User: How can a small helical binder grip a site where greasy strands lie among charged and polar side chains? The target is a VOC family protein from Actinomycetes.

Target sequence: MSEWARRRSTSSWTNGRKPSWRAGSRTTAGRLSSQSERGTEVPQHMSQVHHVGITVSDVDASLHFYADLLAGERIGPLDRSGPRIDQVTGYPGVVVRQAFVRPPDGTAVIELLQYVGGSPVVLDPDNGHVGAAHVAITVHDLDAVLVRLQAQGVEAVSDPIVCSAPMEGFRAVYVLDPDRIRVELLQPPGRS

Starting binder: MTEEEREALRERNRARMDYNIAQLLYELGGDEEEDEKYAKQAEEDLKKLKEIEEKHGIPPLYY

Modelled complex:
């Protein structure tokens, strides 16, 4: 359970009554109609990762890193503030800088969030903290990516490794993003 | 898979990502004008995604 879910105090939106996901008085309508009928409707058991959210110290630096790495489109940053953000984050009066990287293909985007005006604590990945997570990104040419990242001063955790059976031909390495968050780079074996 | 099928899947994937971004822009909220704008954007992007899926016969994955 995330920390902000435990901060669900008396906020009406977290109560599910106002404005609930489907019963709100707003006209945004139940885009998540809970129908499970067959035919052209979505299969009940299918889920996908919707996005990856990363809290960052400097959204511009992180946009540069992730958009370059994914060859993706940069969207934002947008300065967001207001009562809903105050409730969701638990930080009254906060400004959140929200941005996205949209890869050229796939269905998951990276969302980047910077909380403005705080004294942020940057997690130290070298300490092995419980709760750390990493994004894994497939790359076409790992050596070319690493040369480019090294020229940008990006730290790699090790030399790339080559996997043995049953993953023979995969190469992998962790690099550190601008906040020292681990990002896994994977080069699959050549194909077709 | 033909190149036409590959392009159809890329078109669907892009529309899916556009819809997901619109949902996230709406989810954080804003003033009344921003809420209306991003709610309308999400509705339009969802409609476009569904049209692309129908056009190419791609089964929907989720809403």
């Amino acid at each position: 359970m995330s920390e902000w879910a435990r901060r669900r105090s008396t906020s009406s939106w977290t109560n599910g009554r106002k404005p609930s996901w489907r019963a709100g008085s707003r006209t945004t309508a139940g885009r998540l109609s809970s129908q499970s009928e067959r035919g052209t409707e979505v299969p009940q058991h299918m889920s996908q990762v919707h996005h990856v959210g990363i809290t960052v110290s400097d959204v511009d630096a992180s946009l540069h890193f992730y958009a370059d790495l994914l060859a993706g489109e940069r969207i934002g940053p947008l300065d967001r503030s207001g009562p809903r953000i105050d409730q969701v984050t638990g930080y009254p009066g906060v400004v959140v800088r929200q941005a996205f990287v949209r890869p050229p293909d796939g269905t998951a985007v990276i969302e980047l969030l910077q909380y403005v005006g705080g004294s942020p604590v940057v997690l130290d990945p070298d300490n092995g903290h419980v709760g750390a997570a990493h994004v894994a990104i497939t790359v076409h040419d790992l050596d070319a990516v690493l040369v480019r990242l090294q020229a940008q001063g990006v730290e790699a955790v090790s030399d790339p490794i080559v996997c043995s059976a049953p993953m023979e031909g995969f190469r992998a390495v962790y690099v550190l993003d601008p906040d020292r968050i681990r990002v896994e780079l994977l080069q699959p074996p050549g194909r077709s | 898979m033909t190149e036409e099928e590959r392009e159809a899947l890329r078109e669907r994937n892009r529309a899916r990502m556009d819809y997901n971004i619109a949902q996230l822009l709406y989810e954080l909220g804003g003033d009344e004008e921003e809420d209306e704008k991003y709610a309308k954007q999400a509705e339009e992007d969802l409609k476009k995604l569904k049209e692309i899926e129908e056009k190419h016969g791609i089964p929907p994955l989720y809403y």

Expert: It has to cover nonpolar surface while giving nearby polar groups partners. All structures and outcomes here are model predictions, with no binding measured.

User: The first trial makes Asn13His and Leu28Arg in the binder's first helix. Asn13 hydrogen-bonds to target Asp105; Leu28 lies against target Ile85 and Gln98. Is predicted binding better or worse?

Expert: Worse, so the start remains the current lead. His13 loses the hydrogen bond. Arg28 forms a salt bridge with target Glu111, but burying its charge beside Ile85 may be costly.

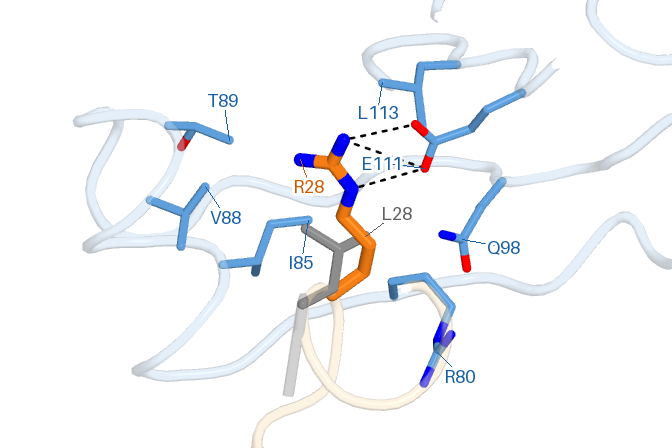
Leu28Arg near target Arg80, Ile85 and Glu111, with the old side chain gray, the new orange and target residues blue. The close-ups each come from a single predicted structure, whose polar contacts are dashed; the discussion ignores those that don't recur across predictions.

User: Next come Asn13Leu, Leu24Ile, Glu27Tyr and Leu61Phe. Besides Asn13's bond, Leu24 meets target His50, His51 and Phe100, Glu27 grazes Arg84, and the tail's Leu61 touches Gln48. Is binding preserved, improved or reduced?

Expert: Reduced, in the prediction. Tyr27 reaches target Val88 and Phe61 adds Met46, but the binder moves, losing hydrogen bonds to Asp105 and Gln98, which may outweigh those gains.

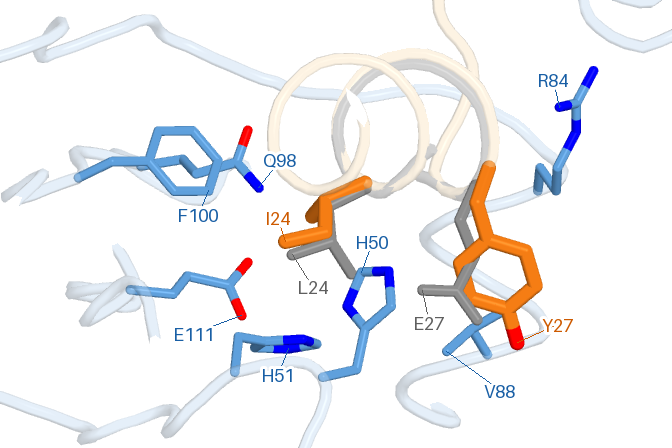
Leu24Ile and Glu27Tyr with target His50, Val88, Gln98 and Phe100.

User: Asp18 pairs with target Arg102, and Tyr62 touches target Gln48. Does Asp18Glu with Tyr62Phe outperform the current lead?

Expert: No, it is predicted to be on par. The longer Glu18 loses the salt bridge, suggesting that pair is dispensable, and Phe62 moves to target Met46 and Ser47.

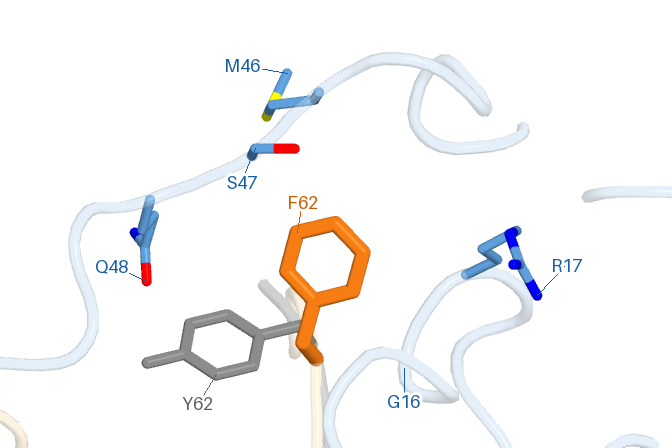
Tyr62Phe near target Met46, Ser47 and Gln48, with the old binder overlaid on the new pose.

User: Would Asn13Ala and Gly29Ser loosen the grip? Asn13 bonds to target Asp105, and Gly29, just past the first helix, to target Arg80 through backbone.

Expert: No, the modelled grip stays the same. Both bonds go, but the binder resettles and Leu28 bonds to target Arg80 instead, perhaps compensating.

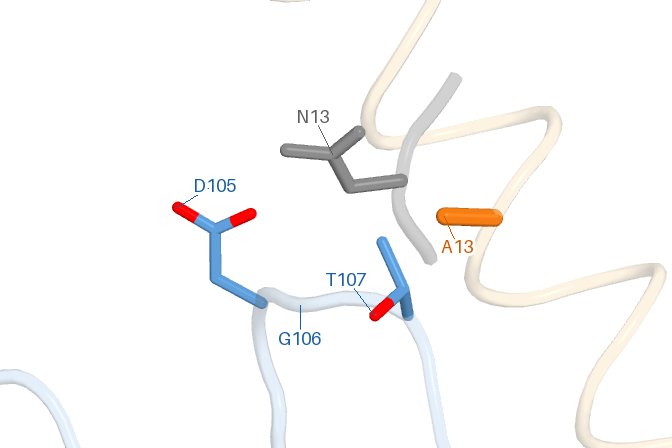
Asn13Ala beside target Asp105, Gly106 and Thr107.

User: Are Glu27Leu, Leu28Thr and Glu43Ser worth keeping? Glu27 skims target Arg84, Leu28 contacts Ile85 and Gln98, and Glu43, in the second helix, has no lasting partner.

Expert: Not especially; predicted binding barely changes. Thr28 hydrogen-bonds to target Arg80 and Gln98, and Leu27 makes a backbone bond with Arg84. These may only replace what leucine's bulk gave at 28.

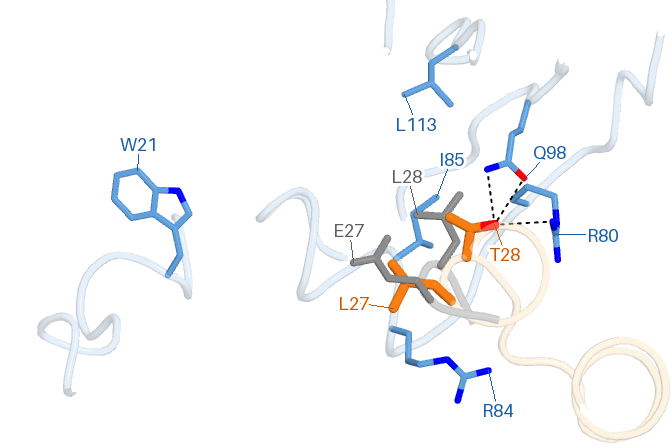
Leu28Thr and Glu27Leu near target Arg80, Arg84, Ile85 and Gln98.

User: How do Met17Asp, Tyr19Trp and Tyr63Phe rank? Met17 stretches across the target from Arg102 to Val109, Tyr19 has no regular contact, and Tyr63 touches target Val42.

Expert: Below the current lead, as computed. Phe63 moves to target Gln48 and Trp19 stays free. Asp17 covers less of the loop, and its charge may suit neither Val109 nor nearby Asp105.

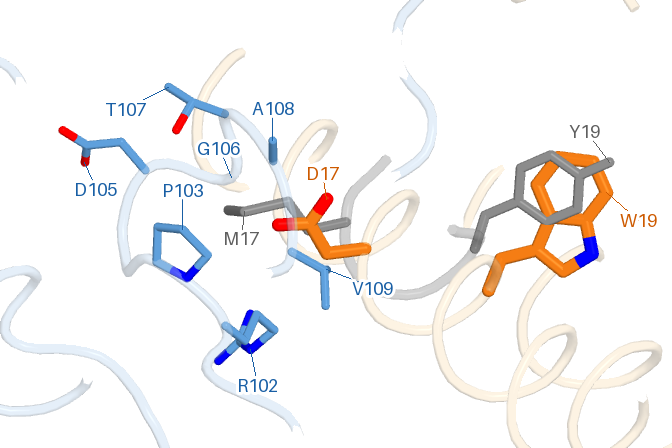
Met17Asp with target Arg102, Asp105, Gly106 and Val109.

User: Met17Val changes that same loop contact, and Leu61Gln the one with target Gln48. Better or worse?

Expert: Neither; predicted binding looks about equal. Gln61 makes little contact, while Val17 keeps target Arg102, Thr107 and Val109. A small neutral residue apparently suffices there.

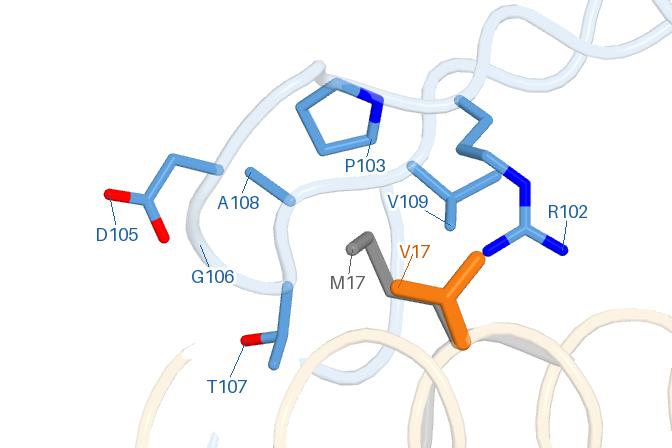
Met17Val with target Arg102, Thr107 and Val109.

User: What happens to binding with Glu43Tyr, at a position with no partner, and Tyr62Asp, at the ring touching target Gln48?

Expert: It is predicted to be preserved. Tyr43 finds no partner and Asp62 only brushes the target, so the ring probably contributes little.

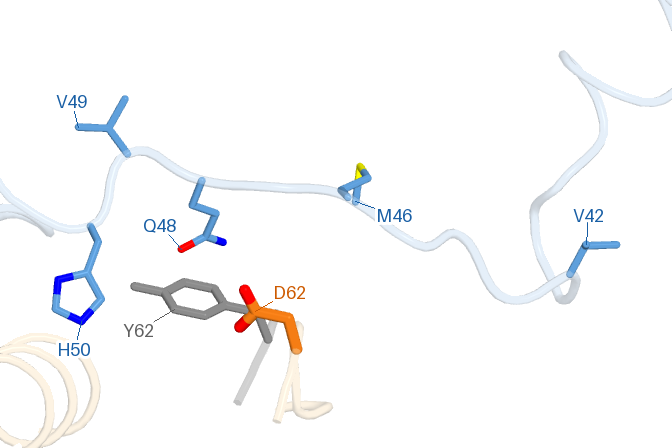
Tyr62Asp near target Met46 and Gln48.

User: Does combining Asn13Ser, Gly29Gln, Asp35Glu and Tyr62Trp beat the current lead? The old residues contact target Asp105, Arg80, Arg84 and Gln48, respectively.

Expert: No, it underperforms in the model. Ser13 bonds to target Gly106, Glu35 keeps the Arg84 salt bridge, and Trp62 meets Met46. Gln29 may disturb the turn, since binder Tyr26 loses its bond to Arg84.

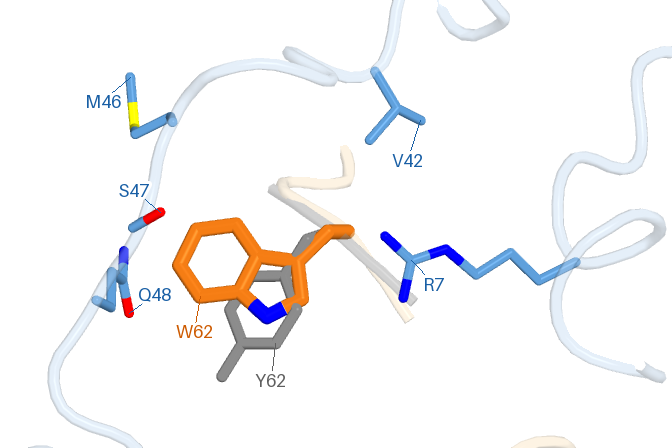
Tyr62Trp near target Met46 and Gln48, with the old binder overlaid on the new pose.

User: Tyr26 makes a backbone bond with target Arg84, and Tyr62 touches Gln48. Would Tyr26Asn with Tyr62Leu lose grip?

Expert: No, the predicted grip holds steady. Asn26 keeps the bond, which presumably needs no ring, and Leu62 pairs backbones with target Met46.

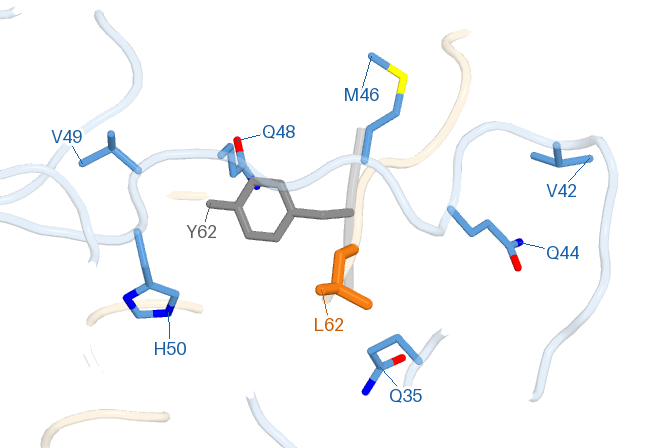
Tyr62Leu near target Val42, Met46 and Gln48.

User: Asn13 and Met17 hold the target's Asp105 loop, while Leu25 rests on target Phe100. Are Asn13Ala, Met17Phe and Leu25Tyr worth adopting?

Expert: No, predicted binding falls sharply. No reliable bound arrangement emerges, so contacts cannot explain it. Ala13 was tolerated earlier, which casts suspicion on the new rings.

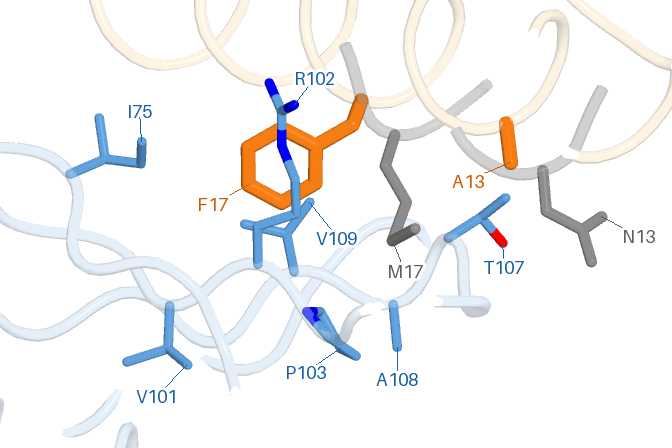
Met17Phe and Asn13Ala near target Arg102, Pro103, Thr107 and Val109.

User: Where do Leu25Ala, Glu27Gln and Leu28Phe rank? The old residues touch target Phe100, Arg84 (lightly), and Ile85 with Gln98, respectively.

Expert: Above the start in the prediction, making this the current lead. Ala25 gives up target Phe100 and Gln27 gains a backbone bond with Arg84. Phe28 extends to Arg80, Val88 and Leu113, plausibly filling a hollow that leucine left partly empty.

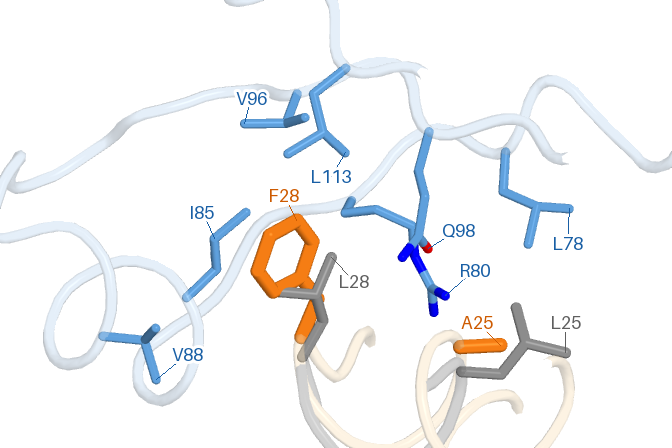
Leu28Phe and Leu25Ala among target Arg80, Ile85, Val88 and Leu113.

User: Now Arg16Tyr and Ala25Leu. Arg16 has no stable partner, and Ala25 has only a backbone bond with target Arg80. Better or worse?

Expert: Better, as modelled, and both carry forward. Tyr16 hydrogen-bonds to target Gln48 and leans on Thr107, while Leu25 recovers Phe100. Both likely bury more surface.

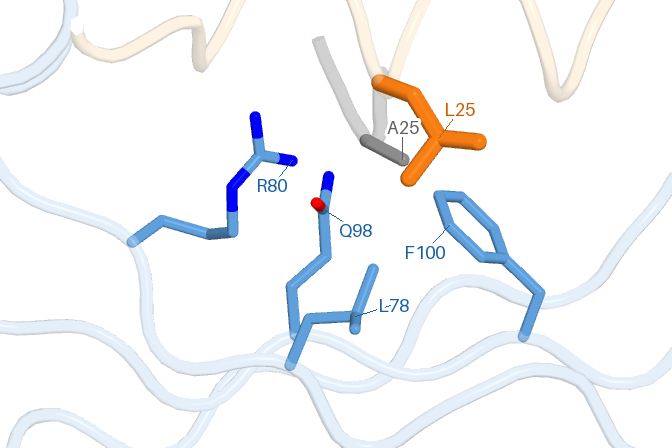
Ala25Leu near target Leu78, Arg80 and Phe100.

User: How does binding respond to Asn13Gln, Leu25Lys, Phe28Tyr and Tyr62Phe? The old residues meet target Asp105, Phe100, the Ile85 hollow, and the Gln48 loop, respectively.

Expert: It is predicted to drop greatly. Gln13, Tyr28 and Phe62 each lose a hydrogen bond. Lys25 lies along target Leu78 and Phe100, so a charge, like Tyr28's hydroxyl, may be paying to leave water.

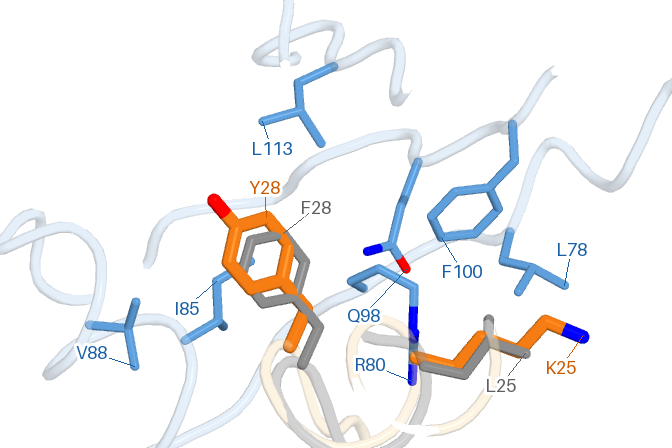
Phe28Tyr and Leu25Lys among target Leu78, Ile85, Phe100 and Leu113.

User: Do Arg14Lys, Met17Phe, Leu25Met and Phe28Leu outperform the current lead? Arg14 bonds to target Pro104's backbone, Met17 spans that loop, Leu25 covers Phe100, and Phe28 reaches Leu113.

Expert: No, they are predicted to fall far short. Met25 adds target Leu78, but Lys14 loses its bond, Leu28 loses Leu113, and Phe17 loses Asp105 and Gly106. A rigid ring may fit that loop poorly.

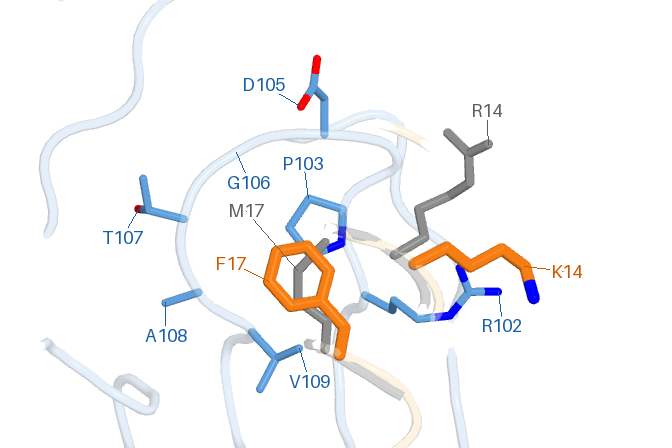
Met17Phe and Arg14Lys with target Arg102, Pro103, Asp105 and Gly106.

User: Would Met17Gln, Asn20Ile, Leu25Trp and Asp35Ala cost grip? Met17 lines the loop, Asn20 bonds to target His50, Leu25 touches Phe100, and Asp35 pairs with Arg84.

Expert: No, the predicted grip tightens, and this becomes the current lead. Gln17 hydrogen-bonds to the target backbone at Pro103 and Gly106. Ile20 meets His50 and Val109, Trp25 spreads over Ile75, Leu78, Gln98 and Phe100, and Ala35 rests against Arg84. Broader burial and the loop bonds probably outweigh the lost polar pairs, though no mutation is isolated.

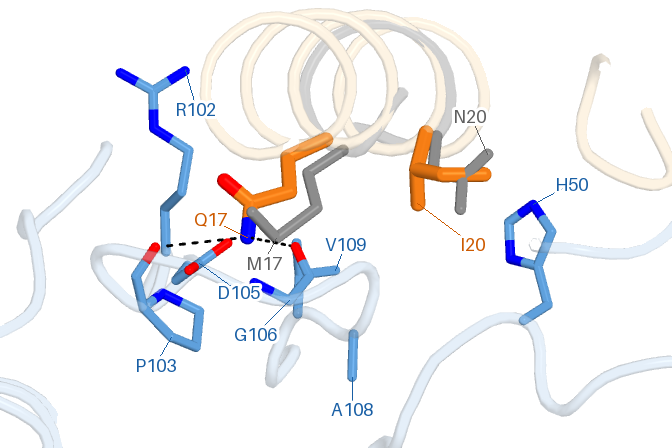
Met17Gln and Asn20Ile near target His50, Pro103, Gly106 and Val109, with the old binder overlaid on the new pose.

User: Are Trp25Tyr and Tyr62Phe worth keeping? Trp25 covers the patch from target Ile75 to Phe100, and Tyr62 touches Met46.

Expert: No, predicted binding declines. Phe62 adds target Ser47 and Gln48, but Tyr25 cannot reach Ile75. Since Phe62 was tolerated earlier, the smaller ring at 25 is the likelier cause.

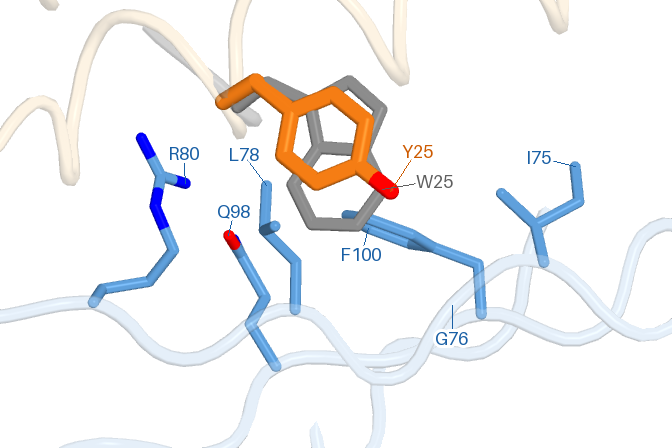
Trp25Tyr with target Ile75, Leu78, Gln98 and Phe100.

User: How do Gly30Ser, Tyr38His, Pro60Leu and Tyr62Trp rank? Gly30 pairs backbones with target Arg84, Tyr38 brushes Leu78 and Arg80, Pro60 is free, and Tyr62 touches Met46.

Expert: Below the current lead, in the model. The binder repositions, Ser30 bonds to target Ser81 instead, and the other new residues make only glancing contact. The turn may need glycine's flexibility.

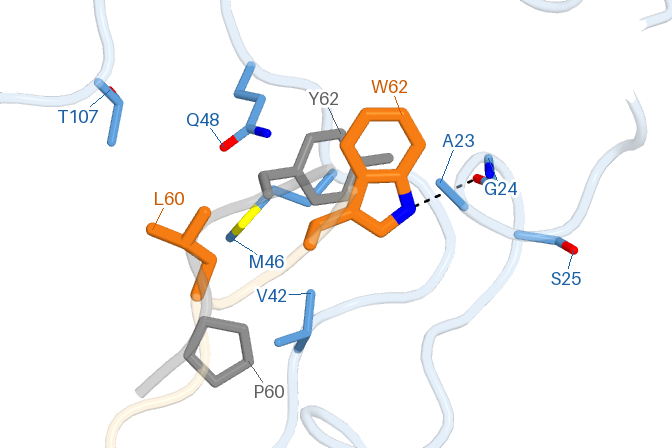
Tyr62Trp and Pro60Leu near target Met46, Gln48 and Thr107.

User: Which design comes out best, and what does this target want?

Expert: The best carries Arg16Tyr, Met17Gln, Asn20Ile, Leu25Trp, Glu27Gln, Leu28Phe and Asp35Ala. It is predicted to bind far better than the start, with a confidently modelled interface.

Final binder: MTEEEREALRERNRAYQDYIIAQLWYQFGGDEEEAEKYAKQAEEDLKKLKEIEEKHGIPPLYY

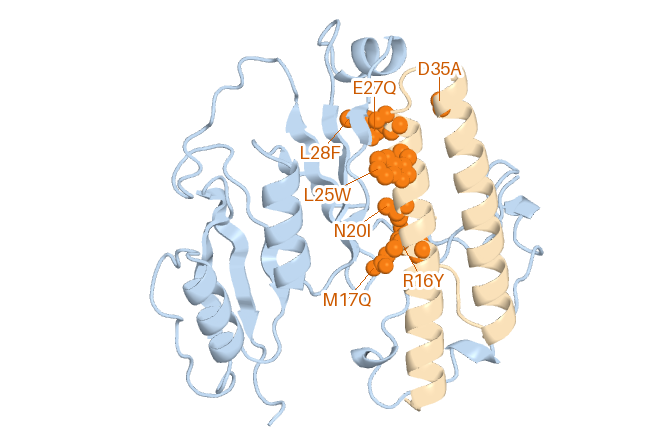
The final complex, with the target pale blue, the binder pale orange and side chains changed from the start as orange spheres.

The predictions favor a first helix with a nonpolar core: Ile20, Ile21 and Leu24 over target His50, Phe100 and Val109, Trp25 reaching target Ile75 and Leu78, and Phe28 against target Ile85 and Leu113. At the edge they favor neutral hydrogen bonders, with Asn13 and Gln17 on the target's Asp105 loop and Tyr16 at target Gln48, plus a glycine-rich turn beside target Arg84. The binder's tail seems to matter less.

Designs with charges at 17, 25 or 28, phenylalanine at 17, or tyrosine at 25 or 28 all fare worse in the predictions. These are best avoided, although each appears only alongside other mutations.